Questions on a Minibinder for an Iron-Sulfur Cluster Assembly Protein

The target is an iron-sulfur cluster assembly protein from Desmospora, perhaps one domain of it; such proteins help cells build iron-sulfur clusters. The binder is an 89-residue minibinder. Every structure and every change in binding here is computed, resting on how a structure prediction model rates the interface, and nothing has been measured in the lab.

Target sequence: MEVIIEPNTHQRLMECRPTTDAALRLAALHEGCGCGATLLYEMNWDLPQPDDLRQEVGSITVVVDRESALYFDSTLQVEHLPDANGFSLKSANQIYLSNTAL
Starting binder sequence: MLRELIRAAKKVPEFDYVREHLEEALNAEGKEKEVIYHKLRRFFYNHAGGGAEETERKAREYEREGEYDKAEAVRIMASLQREIDRFLQ

This is the structural model for those sequences.
Amino acid sequence: MEVIIEPNTHQRLMECRPTTDAALRLAALHEGCGCGATLLYEMNWDLPQPDDLRQEVGSITVVVDRESALYFDSTLQVEHLPDANGFSLKSANQIYLSNTAL
Amino acid sequence: MLRELIRAAKKVPEFDYVREHLEEALNAEGKEKEVIYHKLRRFFYNHAGGGAEETERKAREYEREGEYDKAEAVRIMASLQREIDRFLQ
Repeated sequence: MEVIIEPNTHQRLMECRPTTDAALRLAALHEGCGCGATLLYEMNWDLPQPDDLRQEVGSITVVVDRESALYFDSTLQVEHLPDANGFSLKSANQIYLSNTAL
Repeated sequence: MLRELIRAAKKVPEFDYVREHLEEALNAEGKEKEVIYHKLRRFFYNHAGGGAEETERKAREYEREGEYDKAEAVRIMASLQREIDRFLQ
């Protein structure tokens, strides 16, 4: 899995990062009581965990737990949305988050 | 069934992602199938505008444009969406 962050987005992420040790967590989480019901995607700052998949993108560490990684496409892009004051998470074929605050 | 689904997906370019995953999805079981089906359900939501009813509305739009081969292909994709929804229920 590869995460792409363009320079302008990278700079904005650095400005939003709560501490220098925070990583950008991408997650896919099951919601609801039924098996396989709803899958929710999240992007937020978190501390790295030992079993995380990690990628260093410039000064940003991106982490994904191994279960969540199953639900993402192989190449992801994080973009800053200046007009919406948030970030998107996408692949070529999927929109995981159209606008989320960090 | 696999050949028909692949042929249908080829007729409508927006379903190329479905075509790429069809062999894996239909030959998979358990967790592997669940994962692939979640990816396909999200793809249909993003690109077909929703569930099977929305996909069938698109098929009717193709019929009104005289694109009958595409309309049939889109209806076959709506049937796949219903199977995915039943599996993930």

The site combines target strand residues (His30, Leu39, Tyr41), helix residues (Glu67, Leu70, Tyr71) and loop residues (Ala37, Thr38, Phe72, Asp73, Asn93, Gln94, Ile95). The binder meets it mostly with its helix 3, residues 31 to 47, helped by Tyr17 on helix 2. Lys31 forms a salt bridge with target Glu67, Val35 packs on Leu70 and Tyr71, and Arg42 and Asn46 reach the loop around Ile95.

Each variant is compared with the template, meaning the best design so far. Its substitutions are carried forward only if it is predicted to bind better.

Variant 1. Gain, loss or no change in predicted binding from p.Glu34Arg? Glu34, on binder helix 3, hydrogen-bonds to target His30.
Result: Loss, a plain one by prediction, and the template stays. The model settles on no reliable pose, so there are no new contacts to read. Arginine reverses the charge at this position, which probably costs the hydrogen bond to His30.

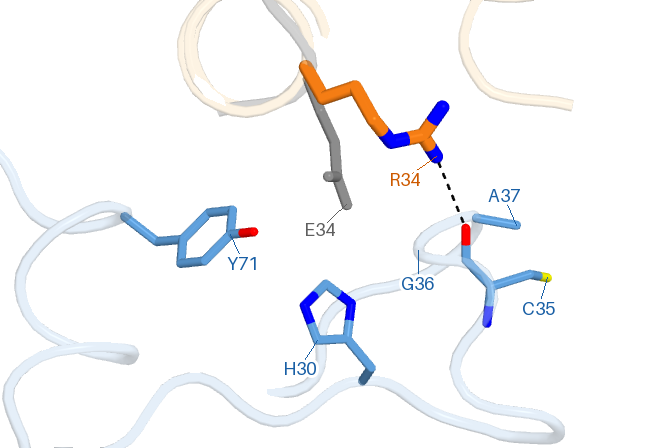
Close-up of p.Glu34Arg, with the old side chain in gray, the new one in orange and target residues including His30 and Tyr71 in blue. Here and below, any dashes link polar atoms that lie close in one sampled model; the text goes by what most predictions agree on, which may be fewer bonds.

Variant 2. Does the binder bind the target better, by prediction, with p.Leu88Val? Leu88 lies on helix 5, near the binder's end, and lightly grazes target Cys35, Gly36 and Ala37.
Result: No, plainly worse in the model, and the template stays. The variant's pose is too uncertain to interpret. Valine is also greasy, only smaller, and such slight contacts do not explain the drop.

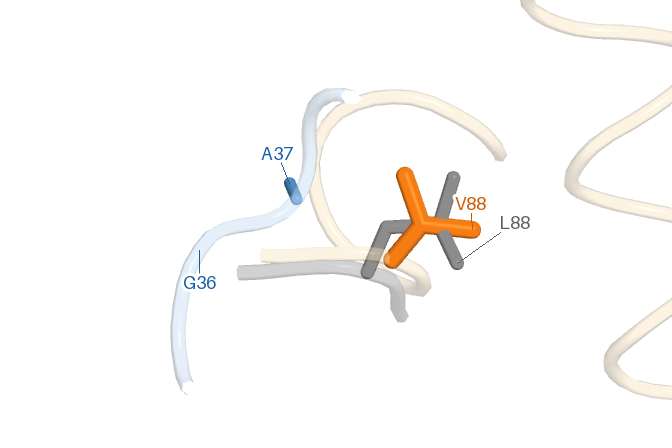
Close-up of p.Leu88Val beside target Gly36 and Ala37.

Variant 3. Does the p.Val35Thr, p.Lys39Glu, p.Leu88Asp variant retain less predicted affinity than the template? Val35 packs on target Leu70 and Tyr71. Lys39 packs on Tyr71, its side chain hydrogen-bonds to the backbone of Leu70, and its own backbone bonds to Gln94. Leu88 grazes the Cys35 to Ala37 stretch.
Result: Yes, far less is predicted, and the template stays. No dependable pose emerges. All three substitutions add polarity or negative charge where the binder had greasy or positive side chains, a likely handicap, but their shares cannot be separated.

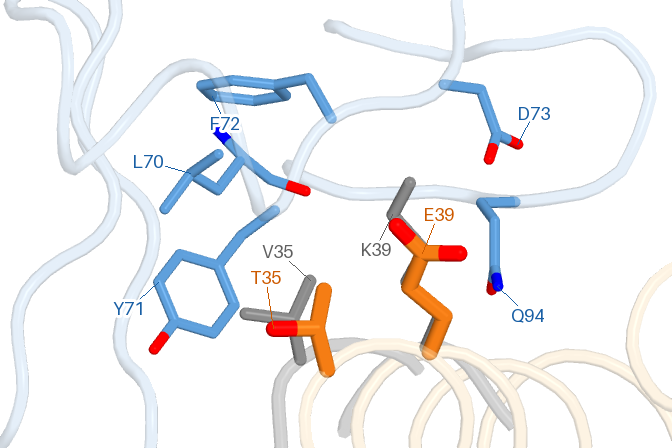
Close-up of p.Lys39Glu and p.Val35Thr, laid onto the earlier design's pose, with target Leu70, Tyr71, Phe72, Asp73 and Gln94.

Variant 4. Gain, loss or no change in predicted binding from p.His38Phe, p.Arg42Lys and p.Phe43Tyr together? All three sit on helix 3. His38 packs on target Gly36, Leu39 and Tyr71. Arg42 packs on Tyr41, Gln94 and Tyr96, and its side chain hydrogen-bonds to the backbone of Ile95 and Tyr96. Phe43 packs on Asn93 and makes a backbone hydrogen bond to Gln94.
Result: Loss, and a large one in the model; the template stays. The complex is not placed with confidence. Each replacement resembles the original in character, so the contacts offer no clear reason, and the blame cannot be assigned.

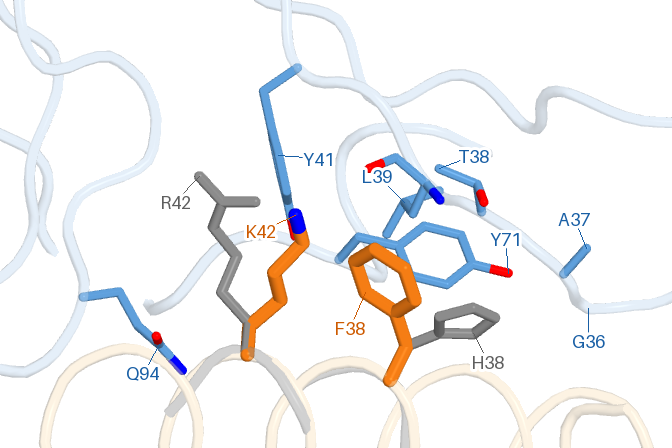
Close-up of p.Arg42Lys and p.His38Phe, laid onto the earlier design's pose, with target residues including Leu39, Tyr41, Tyr71 and Gln94.

Variant 5. Does the binder bind the target better, by prediction, with p.Leu88Tyr? Leu88 still does no more than graze Cys35, Gly36 and Ala37 of the target.
Result: No, plainly worse by computation, and the template stays. Again the pose cannot be trusted. Tyrosine is larger than leucine, whereas the valine of Variant 2 is smaller, and both are predicted to weaken binding; the light contacts do not say why.

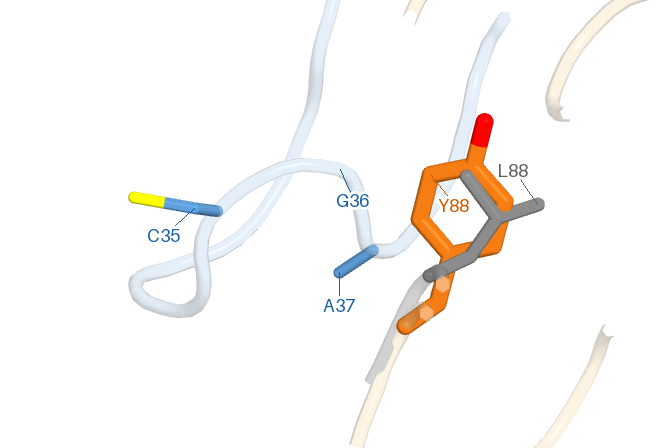
Close-up of p.Leu88Tyr, laid onto the earlier design's pose, with target Cys35, Gly36 and Ala37.

Variant 6. Does the p.Val35Ile, p.Arg41Leu, p.Phe43Glu variant retain less predicted affinity than the template? Val35 packs on target Leu70 and Tyr71, Arg41 hydrogen-bonds through its side chain to the backbone of Ala37, and Phe43 packs on Asn93 while its backbone bonds to Gln94.
Result: Yes, it is expected to retain far less, and the template stays. The model gives no firm pose. Leucine cannot replace arginine's side-chain hydrogen bond, which may contribute, but the three effects remain entangled.

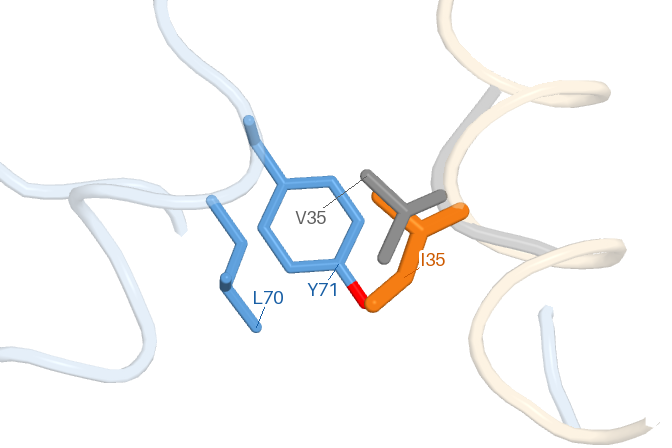
Close-up of p.Val35Ile, laid onto the earlier design's pose, with target Leu70 and Tyr71.

Variant 7. Gain, loss or no change in predicted binding from p.Lys31Phe? Lys31, at the start of helix 3, forms a salt bridge with target Glu67 and a hydrogen bond to Tyr71.
Result: Loss, a large one by prediction, and the template stays. The new pose is not credible enough to list contacts. Phenylalanine has no charge to pair with Glu67, which probably accounts for much of the drop, since this is the only substitution.

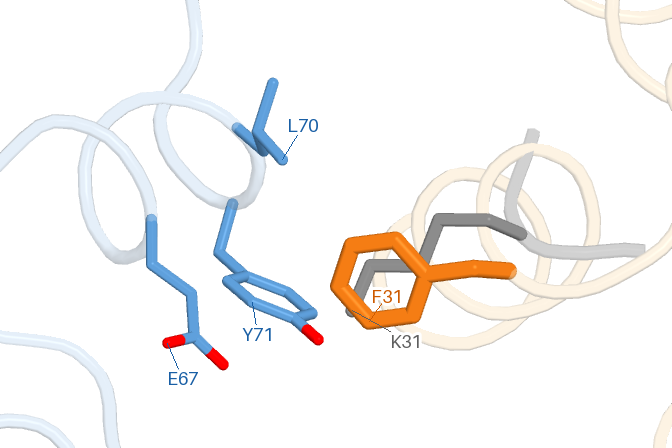
Close-up of p.Lys31Phe with target Glu67, Leu70 and Tyr71.

Variant 8. Does the binder bind the target better, by prediction, with p.Lys31Leu, p.Val35Gln and p.Leu88Ile? Lys31 pairs with target Glu67 and hydrogen-bonds to Tyr71, Val35 packs on Leu70 and Tyr71, and Leu88 grazes Cys35, Gly36 and Ala37.
Result: No, far worse in the model, and the template stays. No pose stands out as reliable. Leucine, like the phenylalanine of Variant 7, leaves Glu67 without its positive partner, a likely part of the loss; what the other two add is unknown.

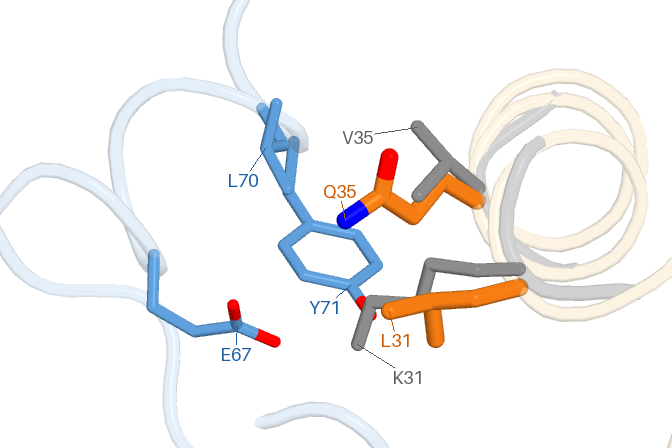
Close-up of p.Lys31Leu and p.Val35Gln, laid onto the earlier design's pose, with target Glu67, Leu70 and Tyr71.

Variant 9. Does the p.Arg42Asn variant retain less predicted affinity than the template? Arg42 packs on target Tyr41, Gln94 and Tyr96, and its side chain hydrogen-bonds to the backbone of Ile95 and Tyr96.
Result: No, it is predicted to hold more, a plain gain, and Asn42 joins the template. Asn42 packs on Tyr41 and Gln94, hydrogen-bonds to Gln94, and keeps the bond to the backbone of Ile95, while contacts with Tyr96 go. Binder Tyr17 now also packs on Gln94. A short, uncharged polar side chain seems to suit this polar loop.

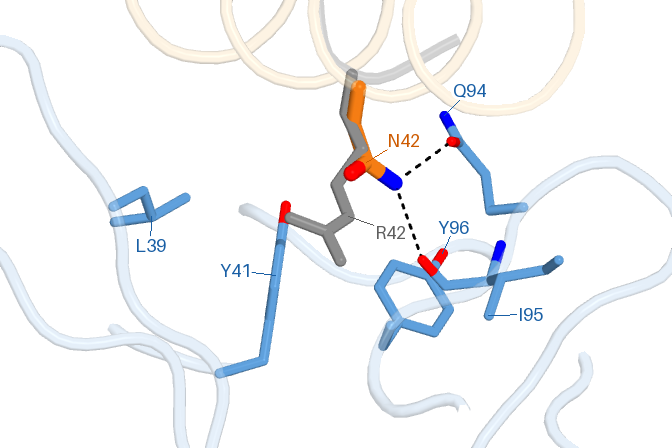
Close-up of p.Arg42Asn with target Leu39, Tyr41, Gln94, Ile95 and Tyr96.

Variant 10. Gain, loss or no change in predicted binding from p.Leu88Met? In the new template, Leu88 grazes Ala37 alone.
Result: Loss, a plain one by computation, and the template stays. Met88 grazes Gly36 as well as Ala37, so the contacts, if anything slightly wider, do not explain the result.

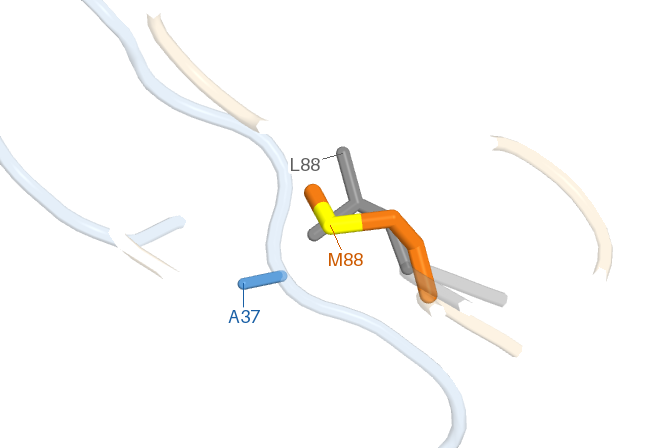
Close-up of p.Leu88Met beside target Ala37.

Variant 11. Does the binder bind the target better, by prediction, with p.Leu22Ala, p.Asn27Glu and p.Asn42Gln? Leu22 and Asn27, on helix 2, have no steady contact with the target. Asn42 packs on Tyr41 and Gln94 and hydrogen-bonds to Gln94 and to the backbone of Ile95.
Result: Yes, far better in the model, and all three enter the template. Gln42 keeps the packing and the bond to the Ile95 backbone but drops its bond to Gln94, which Asn46 now makes instead. Glu34 loses its contacts with His30 and Tyr71. The gain therefore does not follow from a simple count of contacts, and no single substitution can be credited.

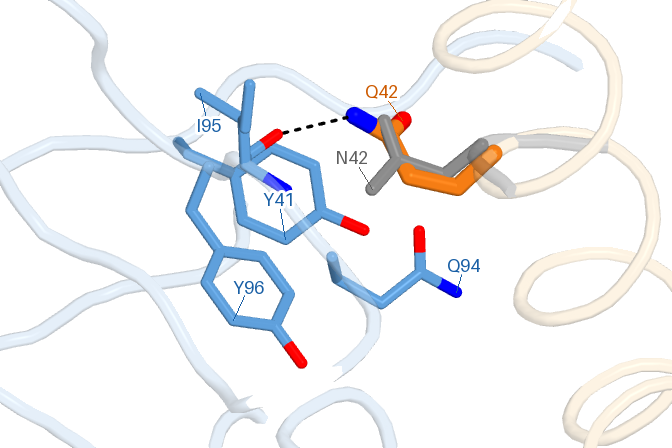
Close-up of p.Asn42Gln with target Tyr41, Gln94, Ile95 and Tyr96.

Variant 12. Does the p.Val35Phe, p.Phe43His, p.Leu88Met variant retain less predicted affinity than the template? Val35 packs on target Leu70 and Tyr71, Phe43 makes a backbone hydrogen bond to Gln94, and Leu88 grazes Ala37.
Result: Yes, far less is predicted, and the template stays. The model cannot place the variant convincingly. Phenylalanine is much bulkier than valine and may crowd Leu70 and Tyr71, though the other two substitutions may matter too.

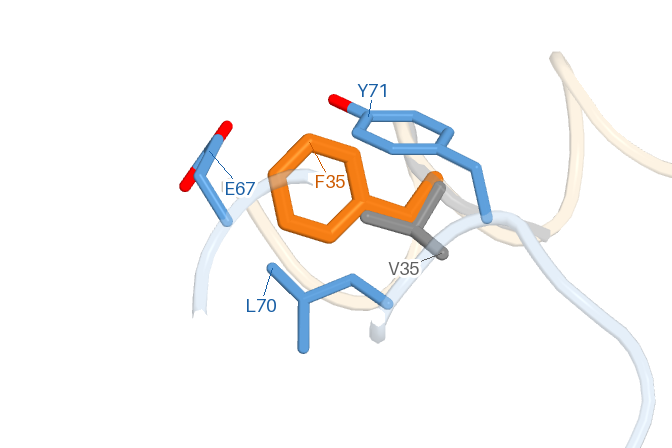
Close-up of p.Val35Phe, laid onto the earlier design's pose, with target Glu67, Leu70 and Tyr71.

Variant 13. Gain, loss or no change in predicted binding from p.Gln42Ile, p.Phe43Leu and p.Asn46Lys together? Gln42 packs on target Tyr41 and Gln94 and hydrogen-bonds to the backbone of Ile95. Phe43 bonds to Gln94 through its backbone. Asn46 hydrogen-bonds to Gln94 and packs on Ile95.
Result: Loss, a large one in the model, and the template stays. The pose is left unresolved. Isoleucine cannot make glutamine's side-chain hydrogen bond, one plausible cause among three substitutions.

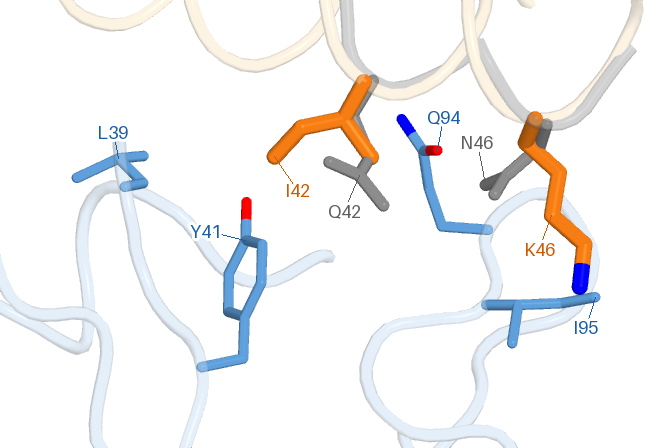
Close-up of p.Gln42Ile and p.Asn46Lys, laid onto the earlier design's pose, with target Leu39, Tyr41, Gln94 and Ile95.

Variant 14. Does the binder bind the target better, by prediction, with p.Asn46Tyr? Asn46, late in helix 3, hydrogen-bonds to target Gln94 and packs on Ile95.
Result: No, far worse by computation, and the template stays. Tyr46 packs on Asn93, Gln94 and Ile95, and Phe43 regains packing on Asn93. However, the Asn46 hydrogen bond to Gln94 goes, as do the backbone bonds from Lys39 and Phe43 to Gln94 and the packing of Tyr17 on it. The bulky ring probably gains surface at the expense of hydrogen bonding around Gln94.

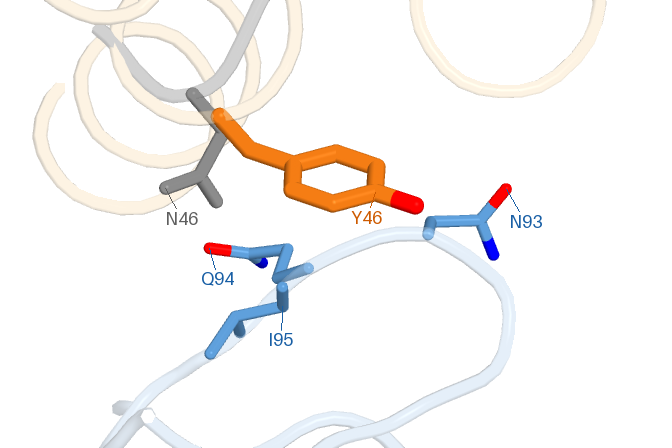
Close-up of p.Asn46Tyr with target Asn93, Gln94 and Ile95.

Variant 15. Does the p.Glu29Ser variant retain less predicted affinity than the template? Glu29 sits in a binder loop with no steady target contact.
Result: No, it is predicted to retain about the same, and the template stays. Ser29 makes no steady contact either, which fits the flat outcome.

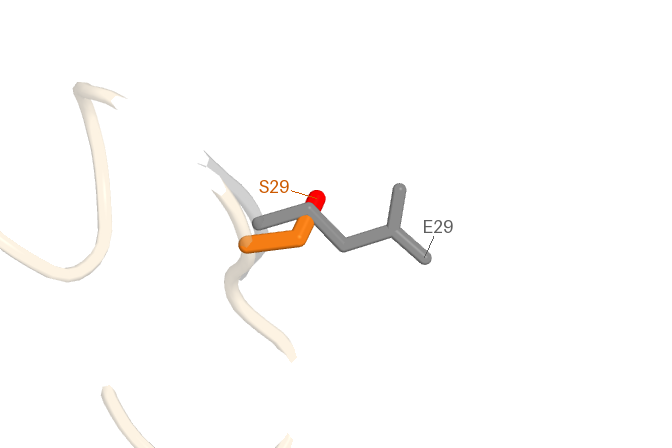
Close-up of p.Glu29Ser, with no target residue close enough to be drawn.

Variant 16. Gain, loss or no change in predicted binding from p.Glu63Ala? Glu63, on helix 4, has no steady contact with the target.
Result: No real change is predicted, and the template stays. Ala63 is equally out of touch with the target, so removing the charge has little to disturb at the interface.

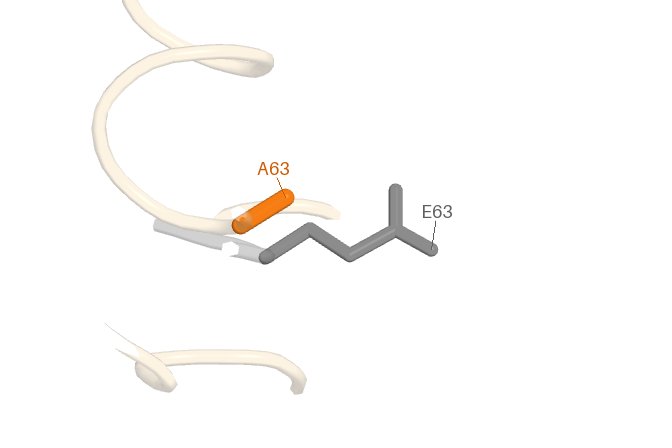
Close-up of p.Glu63Ala, with no target residue close enough to be drawn.

Variant 17. Does the binder bind the target better, by prediction, with p.Glu54Gln? Glu54 is also on helix 4, without steady target contact.
Result: No, about the same in the model, and the template stays. Gln54 is similar in size but uncharged, and it too finds no steady contact.

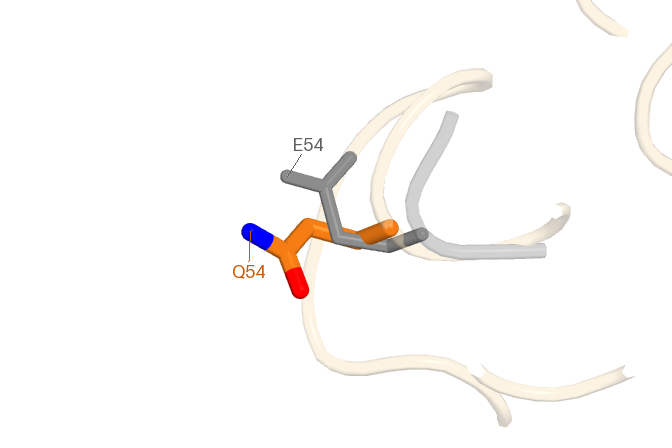
Close-up of p.Glu54Gln, with no target residue close enough to be drawn.

Variant 18. Does the p.Gln42Ile variant retain less predicted affinity than the template? Here the substitution seen in Variant 13 stands alone. Gln42 packs on target Tyr41 and Gln94 and hydrogen-bonds to the backbone of Ile95.
Result: Yes, far less is predicted, and the template stays. Ile42 still packs on Tyr41 and Gln94, but the hydrogen bond is gone. Its loss is the likely reason, as isoleucine's side chain is wholly nonpolar.

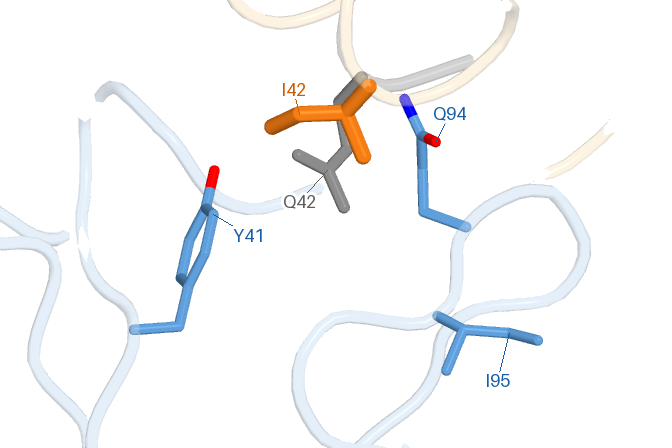
Close-up of p.Gln42Ile with target Tyr41, Gln94 and Ile95.

Variant 19. Gain, loss or no change in predicted binding from p.Lys31Phe, p.Lys39Arg and p.Arg41Leu together? Lys31 pairs with target Glu67 and hydrogen-bonds to Tyr71. Lys39 packs on Tyr71, its side chain bonds to the backbone of Leu70, and its backbone bonds to Gln94. Arg41 hydrogen-bonds to the backbone of Ala37.
Result: Loss, a large one by prediction, and the template stays. Arg39 gains a salt bridge with Asp73 and a bond to the backbone of Phe72, keeping those to Leu70 and Gln94. Phe31, though, merely packs on Leu70, and Leu41 just grazes Ala37. The missing Lys31 charge probably weighs heavily, as in Variant 7, but the other shares stay open.

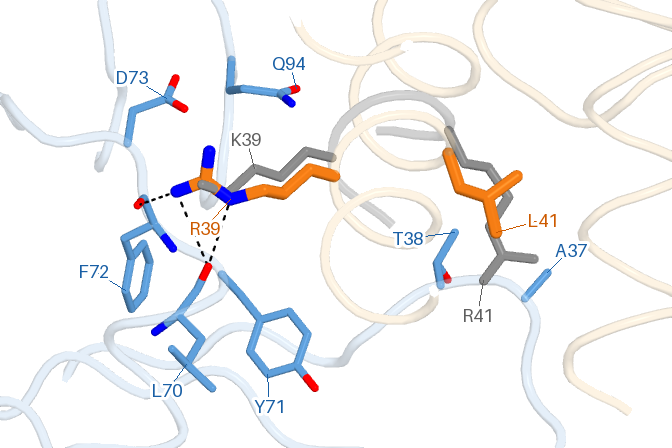
Close-up of p.Lys39Arg and p.Arg41Leu with target residues including Ala37, Leu70, Phe72, Asp73 and Gln94.

The overall best is the design from Variant 11, predicted to bind far better than the start. It differs from the start by p.Leu22Ala, p.Asn27Glu and p.Arg42Gln.

Final binder sequence: MLRELIRAAKKVPEFDYVREHAEEALEAEGKEKEVIYHKLRQFFYNHAGGGAEETERKAREYEREGEYDKAEAVRIMASLQREIDRFLQ

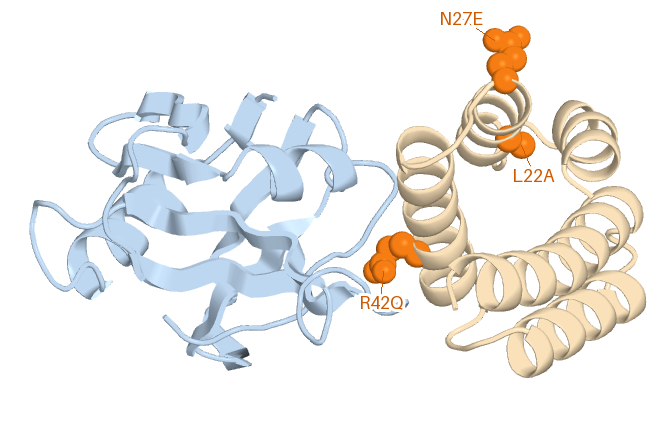
The whole final complex, with the target in pale blue, the binder in pale orange, and the side chains that differ from the start as orange spheres.

What this target wants from a binder, as far as the predictions favor anything, is a helix that mixes one well-placed charge with neutral polar side chains. Position 31 favors a positive lysine facing Glu67, and greasy replacements there are best avoided. Position 42 favors a neutral polar side chain that bonds to the backbone of Ile95: asparagine improves on arginine, glutamine arrives with a further gain shared with two other substitutions, and isoleucine alone is costly. Position 46 favors a small polar asparagine near Gln94 and Ile95, not a bulky tyrosine.

Other lessons are less certain. Val35 against Leu70 and Tyr71, and His38, Lys39, Arg41 and Phe43 along the same helix, are best kept, but their replacements were tried only in groups. Leu88 is also best kept, since valine, tyrosine and methionine each weaken the prediction alone, for reasons the contacts do not show. Reversing the charge of Glu34 hurt the starting design, yet the final design no longer relies on that residue's contacts. Positions 29, 54 and 63, away from the target, tolerate the substitutions tried and offer no predicted gain.